Side-chain replacements in a nanobody against a vigilin-like protein

The starting design was a 126-residue nanobody that sat against a vigilin-like protein from Euteleostomi mainly through its CDR3 loop, with help from CDR1 and CDR2. All structures and binding outcomes here were computational predictions, and none was measured.

Target sequence, possibly a single domain: ENERTKDLIVEQRFHRTIIGQKGEKIKEVRDKFPEVIINFPDPSQKSDIVQLRGPKNEVEKCAKFLQKIIADLIENSFSLSVPIFKQFHKNIIGKGGANIKKVRL

Starting nanobody: QVQLVESGGGLVQAGGSLRLSCAVSGRTSRIKAMGWFRQAPGKEREFVATIRWSGGSTLYADSVKGRFTISRDTAKNMVFLQMNSLKIEDTALYYCAVLFSSYIDRDLLEYLIDYWGQGTQVTVSS

Co-folded model of the target and the binder:
Amino acid sequence: ENERTKDLIVEQRFHRTIIGQKGEKIKEVRDKFPEVIINFPDPSQKSDIVQLRGPKNEVEKCAKFLQKIIADLIENSFSLSVPIFKQFHKNIIGKGGANIKKVRL
Amino acid sequence: QVQLVESGGGLVQAGGSLRLSCAVSGRTSRIKAMGWFRQAPGKEREFVATIRWSGGSTLYADSVKGRFTISRDTAKNMVFLQMNSLKIEDTALYYCAVLFSSYIDRDLLEYLIDYWGQGTQVTVSS
């Protein structure tokens, strides 16, 4: 009966990705934690706060599960950007050298 | 736990009107929005309309905008769909839906619905 509310900071750009294109990712989370209500904020509100509500132990487990998903998304986002940036940077340098180092991470 | 009971479906001639009702009972304090979806035979379920419980702002599918009006009575825990100028293509099983999340997006809303009604049939004849 001890319900817990926990706020997770999740950048808004990841909310759609956590839900999934046809809800497949959020379904996985809900199936694992059926007693946890996951409240994504209205997209128009510009909020990074996702609220979890439910039994304390289940809320904490769900939060850790979501945080793992978020960490993987952040890592994949940086990995994708870095290879493209290196390729772009290499092409500029190899072609003429004039535009070296204008684009930094 | 929430229970949903739809009513008001039926047979109507094209150009006619129907009003659907959905009563919600149980733990209703968590409701952030309610809405209507529909499914025609052989087609995927599609979004029709949603209304936020607080503030009453609405969103409609393009195919029903201007013809359908969603409304709610928060004191009675009811949501309504007034359907005017009905077309044969409006024929479908209409589902009432409850959302505990504030995330309203016409493409993803279906996958965030917490509770679905059993549906009420609307049949539009020529």
């Amino acid at each position: 009966e001890n319900e817990r509310t926990k706020d997770l900071i999740v950048e808004q750009r990841f909310h759609r990705t956590i839900i999934g294109q046809k809800g497949e990712k959020i379904k996985e989370v809900r199936d694992k934690f059926p007693e946890v209500i996951i409240n994504f904020p209205d997209p128009s509100q510009k909020s990074d706060i996702v609220q979890l509500r439910g039994p304390k132990n289940e809320v904490e487990k769900c939060a850790k599960f979501l945080q793992k998903i978020i960490a993987d998304l952040i890592e994949n986002s940086f990995s994708l950007s870095v290879p493209i940036f290196k390729q772009f940077h290499k092409n500029i340098i190899g072609k003429g050298g004039a535009n070296i180092k204008k684009v930094r991470l | 736990q929430v229970q949903l009971v739809e009513s008001g479906g039926g047979l109507v001639q094209a150009g006619g009107s129907l009003r659907l009702s959905c009563a919600v009972s149980g733990r209703t304090s968590r409701i952030k929005a309610m809405g209507w979806f529909r499914q025609a035979p052989g087609k995927e379920r599609e979004f029709v309309a949603t209304i936020r419980w607080s503030g009453g702002s609405t969103l409609y599918a393009d195919s029903v905008k201007g013809r359908f009006t969603i409304s709610r009575d928060t004191a009675k825990n009811m949501v309504f769909l007034q359907m005017n100028s009905l077309k044969i293509e409006d024929t479908a099983l209409y589902y009432c839906a409850v959302l505990f999340s504030s995330y309203i997006d016409r493409d993803l809303l279906e996958y965030l619905i917490d509770y679905w009604g059993q549906g009420t049939q609307v049949t539009v004849s020529s």

Numbering runs sequentially along each chain, without an antibody scheme. In CDR3, binder residues 101 to 103 hydrogen bonded along target Asn39 and Phe40, where a strand runs into a loop. Binder Tyr103, Leu108 and Leu112 surrounded target Ile19, while binder Asp105 and Asp114 formed salt bridges with the target's helical Arg16 and Arg30, respectively. Every replacement below was made in the binder, on the current lead, meaning the best design up to that point.

The first step, Leu112Tyr in CDR3, was strongly disfavored by the calculation. Leucine had rested on target Ile19, Ile26 and Phe40, with a backbone hydrogen bond to target Arg30. The variant could not be placed reliably, perhaps because a large ring tipped with a hydroxyl suited this greasy patch poorly.

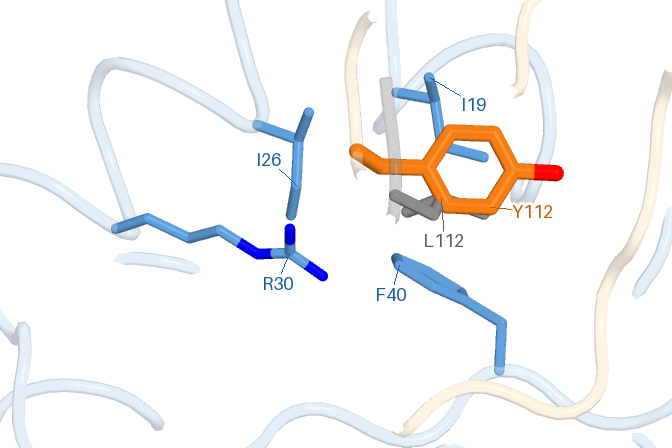
Leu112Tyr beside target Ile19, Ile26, Arg30 and Phe40, with the old side chain gray, the new one orange and target residues blue. Throughout, dashed lines are the polar contacts of just the one model drawn; the discussion ignores those that don't recur across predictions.

Next came Tyr103Phe, which the calculation favored. The ring kept its contacts with target Ile19, Phe40 and Pro43, retained the backbone bond to Phe40, and now also touched Arg16. Dropping the hydroxyl probably let it settle into a largely nonpolar site without burying a polar group. This became the current lead.

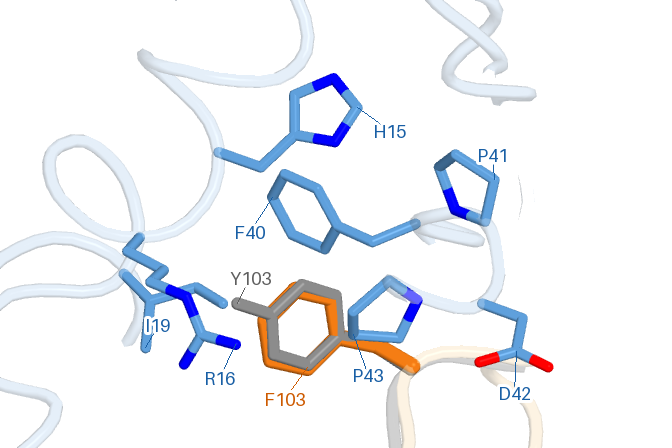
Tyr103Phe among target Arg16, Ile19, Phe40 and Pro43.

Phe100Asn, Phe103Tyr and Tyr111Asp together were heavily disfavored, and no dependable complex emerged. Phe100 had covered target Ile37, and Tyr111 had lain on the target loop at Lys22 and Gly23. Tyrosine at 103 had been workable in the starting design, so losing the other rings was the likelier problem.

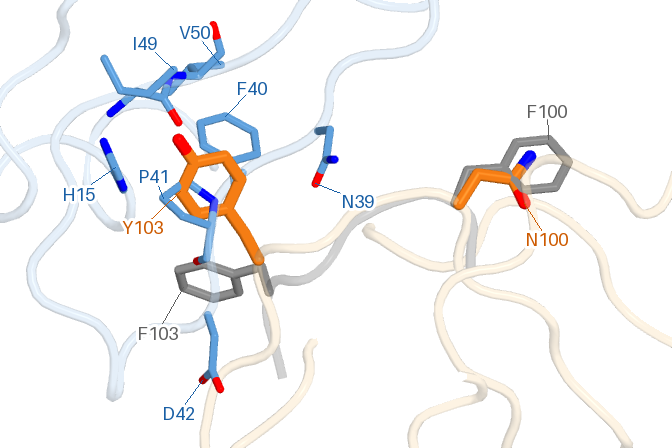
Phe103Tyr and Phe100Asn, overlaid on the earlier pose, near target Asn39, Phe40 and Pro41.

The calculation also came down hard against Phe100Met, Phe103Ser and Leu112Val, leaving the binding mode unresolved. The set removed the ring over target Ile37 and shrank both side chains that touched Ile19 and Phe40. Lost hydrophobic packing was a plausible cause, though the blame could not be divided.

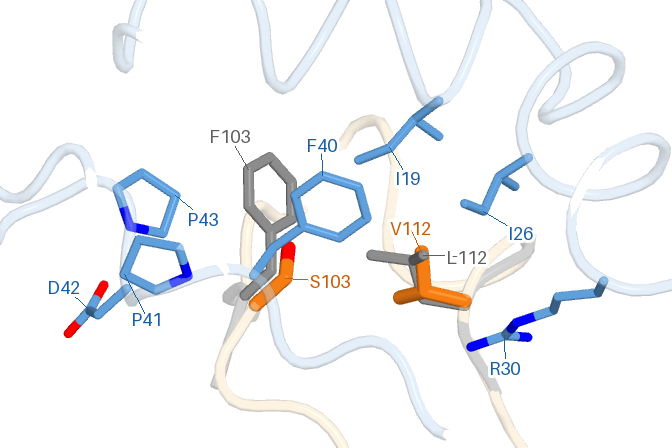
Phe103Ser and Leu112Val, overlaid on the earlier pose, near target Ile19, Ile26 and Phe40.

Phe103Ser alone was strongly disfavored. Serine still touched target Phe40 and kept the backbone bond, but no longer reached Arg16, Ile19 or Pro43, and binder Leu112 came away from target Ile26. New contacts elsewhere, including a salt bridge from binder Asp107 to target Arg16, apparently could not make up for the missing ring.

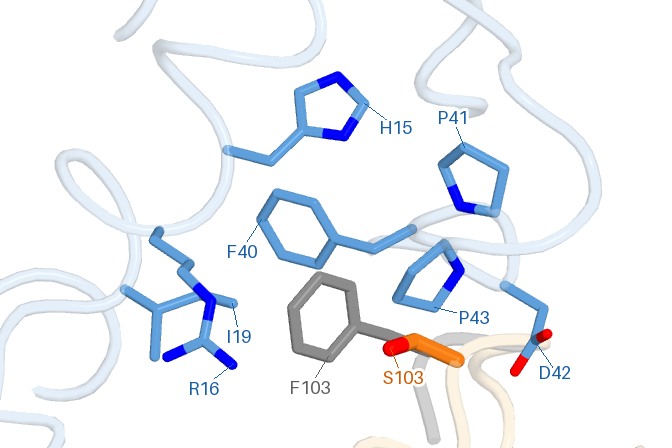
Phe103Ser near target Arg16, Ile19, Phe40 and Pro43.

A step combining Ser102Glu, Asp105Glu and Leu108Val was disfavored. Glu102 kept the backbone bonds but lost serine's additional hydrogen bond to target Asn39, and it lay against target Asp42, where like charges may have repelled. Glu105 held the bridge to target Arg16, which binder Asp107 joined, and reached target Pro43. Val108 traded target Gln21 for Lys22. No single replacement could be held responsible.

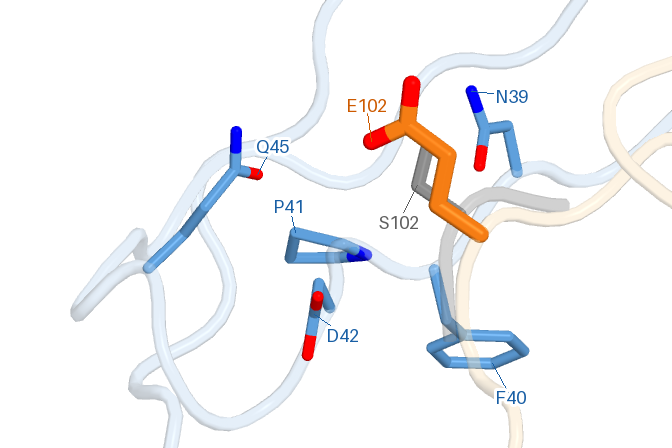
Ser102Glu beside target Asn39, Phe40, Pro41 and Asp42.

With Lys32Asn, Phe103Tyr and Ile104Pro, the design was sharply disfavored and had no trustworthy placement. Lys32 in CDR1 had only grazed target Asn39, as Ile104 had Pro43, so lost contacts explained little. Proline may have distorted the backbone next to position 103, where the less favored tyrosine had also returned.

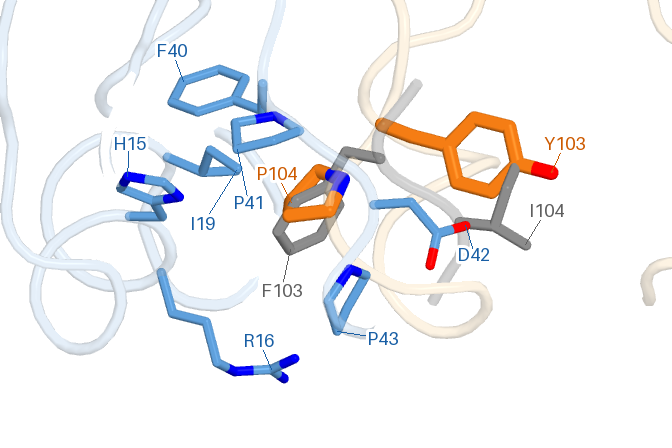
Phe103Tyr and Ile104Pro near target Phe40, Asp42 and Pro43.

Lys32Tyr, Ser101Gly and Ser102Gly were likewise strongly disfavored, with no convincing pose. The serines had hydrogen bonded to target Asn39 and the Phe40 backbone. Adjacent glycines would remove their hydroxyls and loosen the loop, although the new tyrosine might also have contributed.

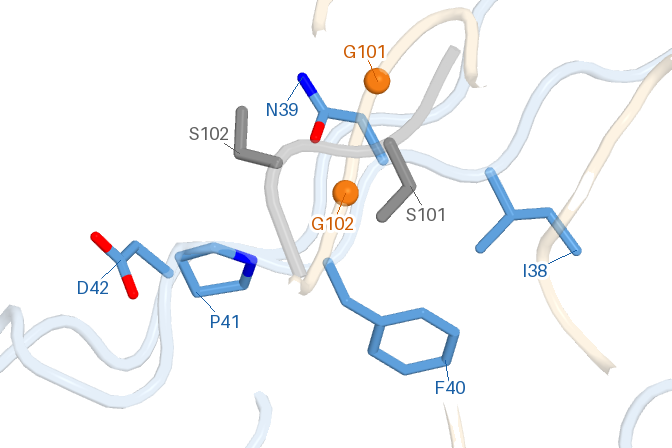
Ser101Gly and Ser102Gly, overlaid on the earlier pose, along target Asn39, Phe40 and Pro41.

The calculation heavily disfavored Tyr111Glu and could not settle on a complex. Tyrosine had lain across target Lys22 and Gly23. An acid might seem a natural partner for lysine, but the result suggested that the flat ring mattered more, since glycine leaves its backbone exposed for close packing.

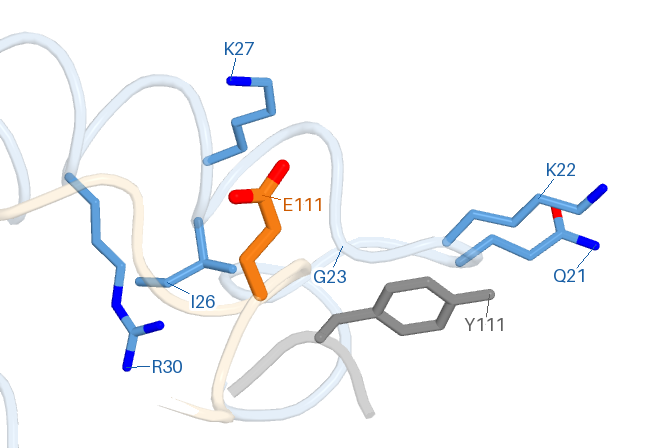
Tyr111Glu, overlaid on the earlier pose, near target Gln21, Lys22 and Gly23.

Ser102Asn was favored by the calculation. Asparagine preserved serine's bonds to target Asn39 and Phe40 and its contact with Pro41, and added a backbone-to-backbone bond with Asp42. A small, neutral, polar residue seemed to suit this stretch, and the replacement joined Phe103 in the current lead.

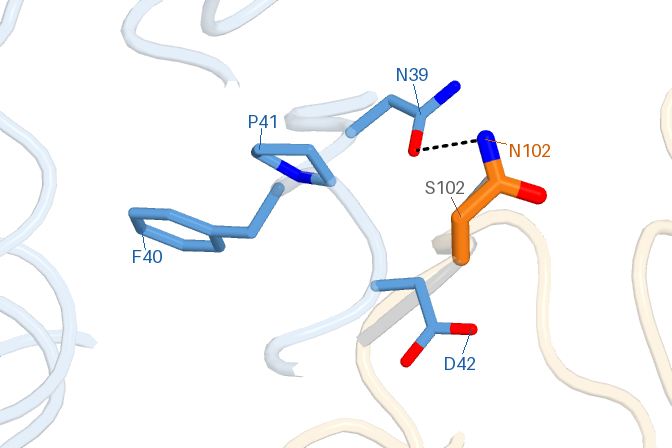
Ser102Asn along target Asn39, Phe40, Pro41 and Asp42.

Leu112Met left the calculated outcome essentially unchanged. Methionine kept target Ile19, Phe40 and the backbone bond to target Arg30, but missed Ile26. Some other contacts lapsed too, including the bond from binder Asn102 to target Asp42. The patch appeared to tolerate a flexible nonpolar chain of similar size, and the current lead kept leucine.

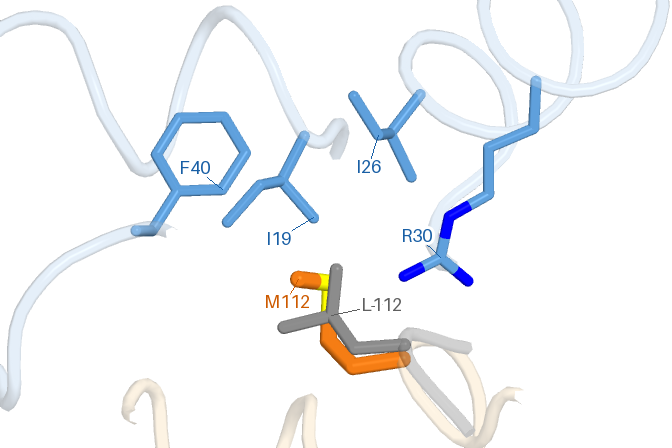
Leu112Met beside target Ile19, Ile26, Arg30 and Phe40.

Tried again with Asn102 present, Phe103Ser was once more strongly disfavored. Packing against target Arg16, Ile19 and Pro43 vanished, binder Leu112 left target Ile26, and the backbone bond to target Asp42 passed from binder Asn102 to Ile104. The improved neighbor evidently could not stand in for the ring.

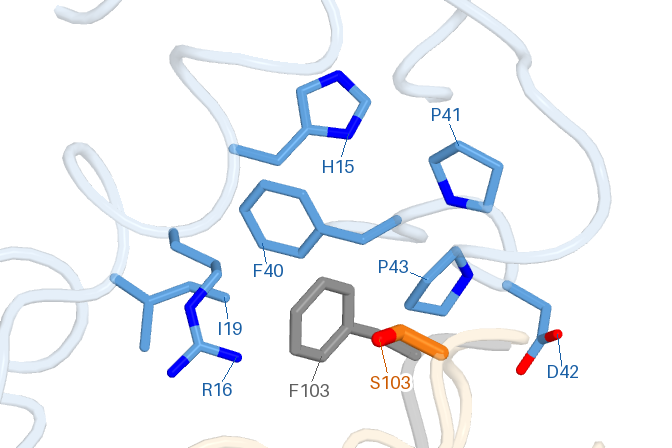
Phe103Ser near target Arg16, Ile19, Phe40 and Asp42.

Tyr111Lys was disfavored by a wide margin and gave no credible arrangement. In the current lead, tyrosine had covered target Lys22 and Gly23 and bonded through its backbone to target Arg30. Lysine may have been repelled by these basic neighbors, but with glutamate also disfavored, loss of the ring was the simpler explanation.

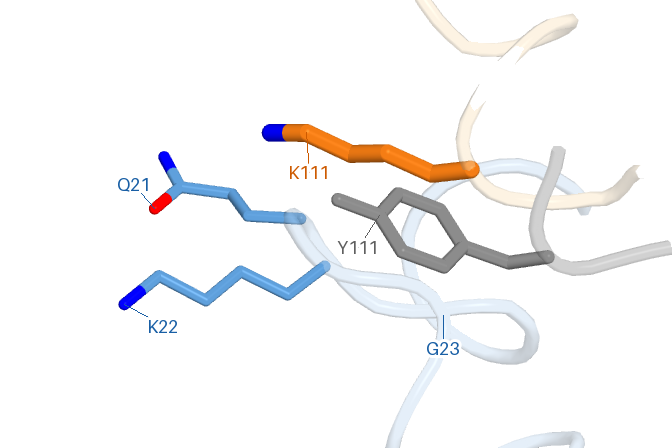
Tyr111Lys beside target Gln21, Lys22 and Gly23.

The calculation went firmly against Phe103Val, whose position on the target remained uncertain. Valine is nonpolar, but it was probably too short to span target Arg16, Ile19, Phe40 and Pro43 as phenylalanine had.

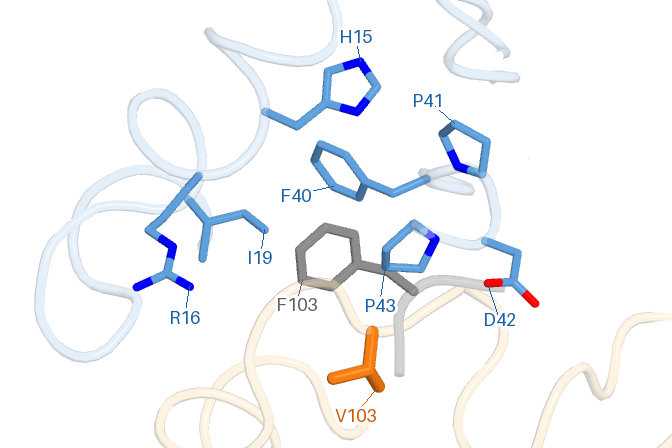
Phe103Val near target Arg16, Ile19, Phe40 and Pro43.

In CDR2, Arg52Leu was strongly disfavored, and no reliable pose was found. Arginine had rested against target Asp42 and formed a salt bridge with it. Leucine could not pair with that charge, which suggested that this contact outside CDR3 helped hold the complex together.

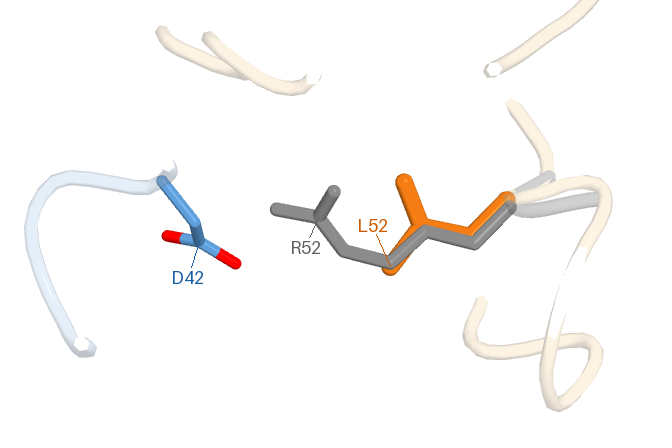
Arg52Leu beside target Asp42.

For Leu108Pro, the calculation was again heavily unfavorable. Leucine had touched target Arg16, Ile19 and Gln21, whereas proline made no persistent contact. The loop seemed to shift, with binder Leu109 and Tyr111 making new contacts to target Lys22 while binder Leu112 lost target Phe40. Both the shorter reach and proline's backbone constraint may have mattered.

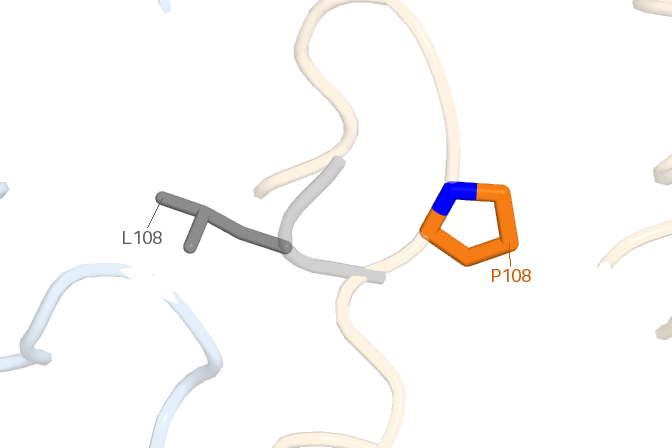
Leu108Pro, with the old binder overlaid on the new pose and no target residue close enough to draw.

Arg30Tyr, Asp105Glu and Leu112Met together were favored. In CDR1, binder Arg30 had formed a salt bridge with target Glu3 but sat close to the positive target Arg53. Tyrosine hydrogen bonded to Glu3 and still touched Ile37 and Arg53, without that repulsion. Glu105 kept target Arg16 and added Pro43, and binder Asp107 gained a bridge to Arg16. Met112 again gave up target Ile26, and binder Asn102 and Tyr111 lost their backbone bonds to target Asp42 and Arg30, respectively. Since methionine alone had been neutral, the gain plausibly came from the other replacements, but neither was isolated. All three entered the current lead.

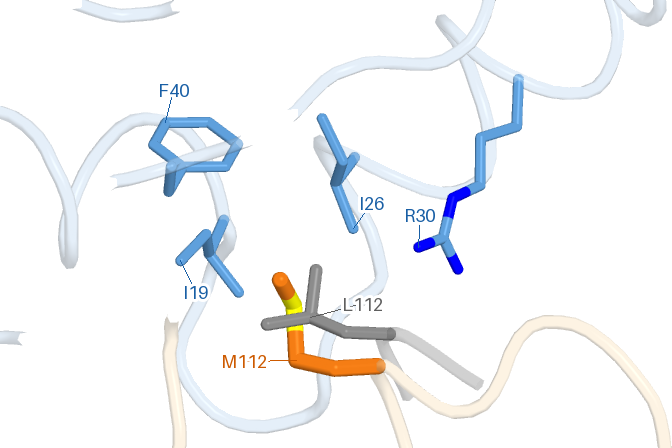
Leu112Met near target Ile19, Ile26, Arg30 and Phe40.

The calculation strongly disfavored Tyr30Arg, Phe103Met and Ile104Phe. Arginine regained its bridge to target Glu3 along with its awkward closeness to Arg53. Met103 still touched target Ile19, Phe40 and Pro43 but lost the backbone bond to Phe40, while Phe104 reached target Asp42. The renewed repulsion and the lost bond were both possible causes.

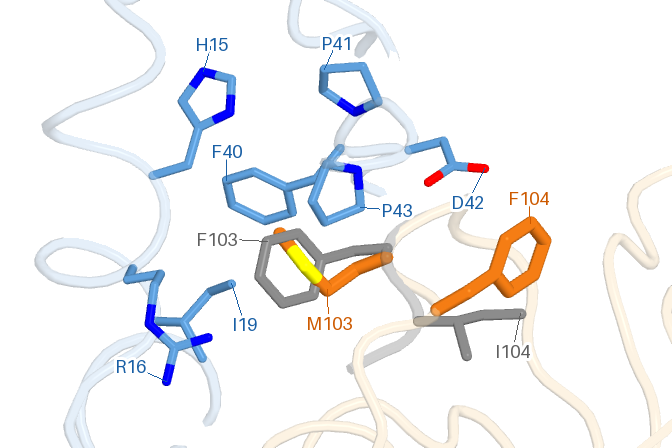
Phe103Met and Ile104Phe near target Ile19, Phe40, Asp42 and Pro43.

Arg27Trp, Phe103Arg and Met112Phe were also disfavored by a large margin. Arg27 in CDR1 had bonded to the backbone of target Glu35 and touched Ile37, but tryptophan found no lasting contact. Arg103 kept the ring's contacts while bringing a positive charge near target Arg16, and binder Asn102 lost a hydrogen bond to target Asn39. Phe112 recovered target Ile26, so a ring could fit there, though its own effect was unknown.

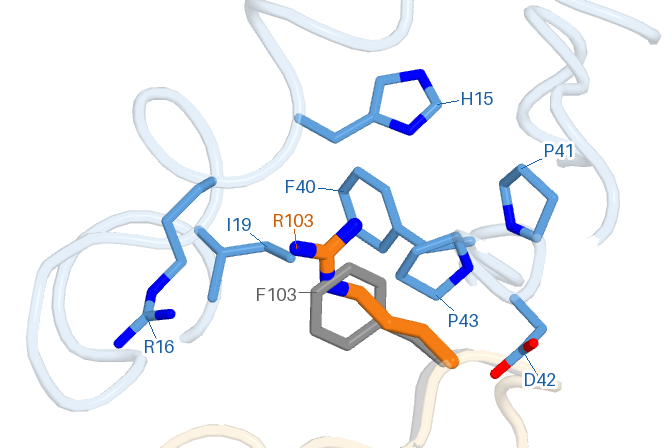
Phe103Arg near target Arg16, Ile19, Phe40 and Pro43.

The best design overall carried Arg30Tyr, Ser102Asn, Tyr103Phe, Asp105Glu and Leu112Met. The calculation favored it greatly over the start and predicted its interface with confidence.

Final nanobody: QVQLVESGGGLVQAGGSLRLSCAVSGRTSYIKAMGWFRQAPGKEREFVATIRWSGGSTLYADSVKGRFTISRDTAKNMVFLQMNSLKIEDTALYYCAVLFSNFIERDLLEYMIDYWGQGTQVTVSS

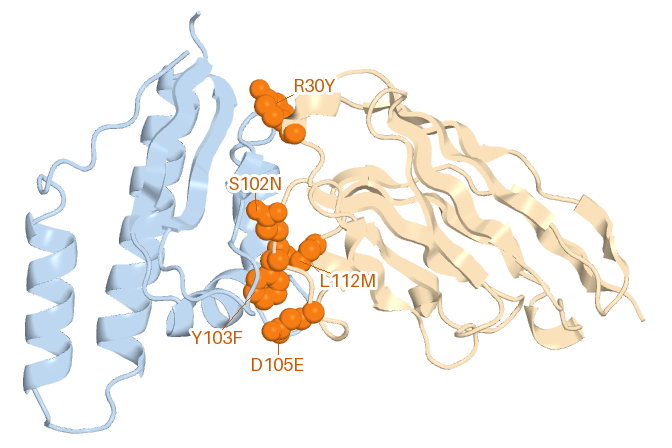
The whole final complex, with the target pale blue, the binder pale orange and side chains that differ from the start as orange spheres.

The predictions favored a binder that covered target Ile19 and Phe40 with nonpolar side chains: phenylalanine at 103, leucine at 108, and leucine or methionine at 112. They also favored tyrosine at 111 over target Lys22 and Gly23, asparagine at 102 along target Asn39 and Phe40, and arginine at 52 facing target Asp42. With less direct support, the preferred design had acids at 105, 107 and 114 opposite target Arg16 and Arg30, neutral tyrosine at 30 beside target Glu3 and Arg53, and Arg27 and Phe100 on target Ile37. The clearest things to avoid were small side chains at 103, either charge at 111, tyrosine at 112, proline at 108 and loss of the charge at 52. Glycines at 101 and 102, proline at 104 and like charges near target Arg16, Asp42 or Arg53 were also suspect, though they were only tested alongside other replacements.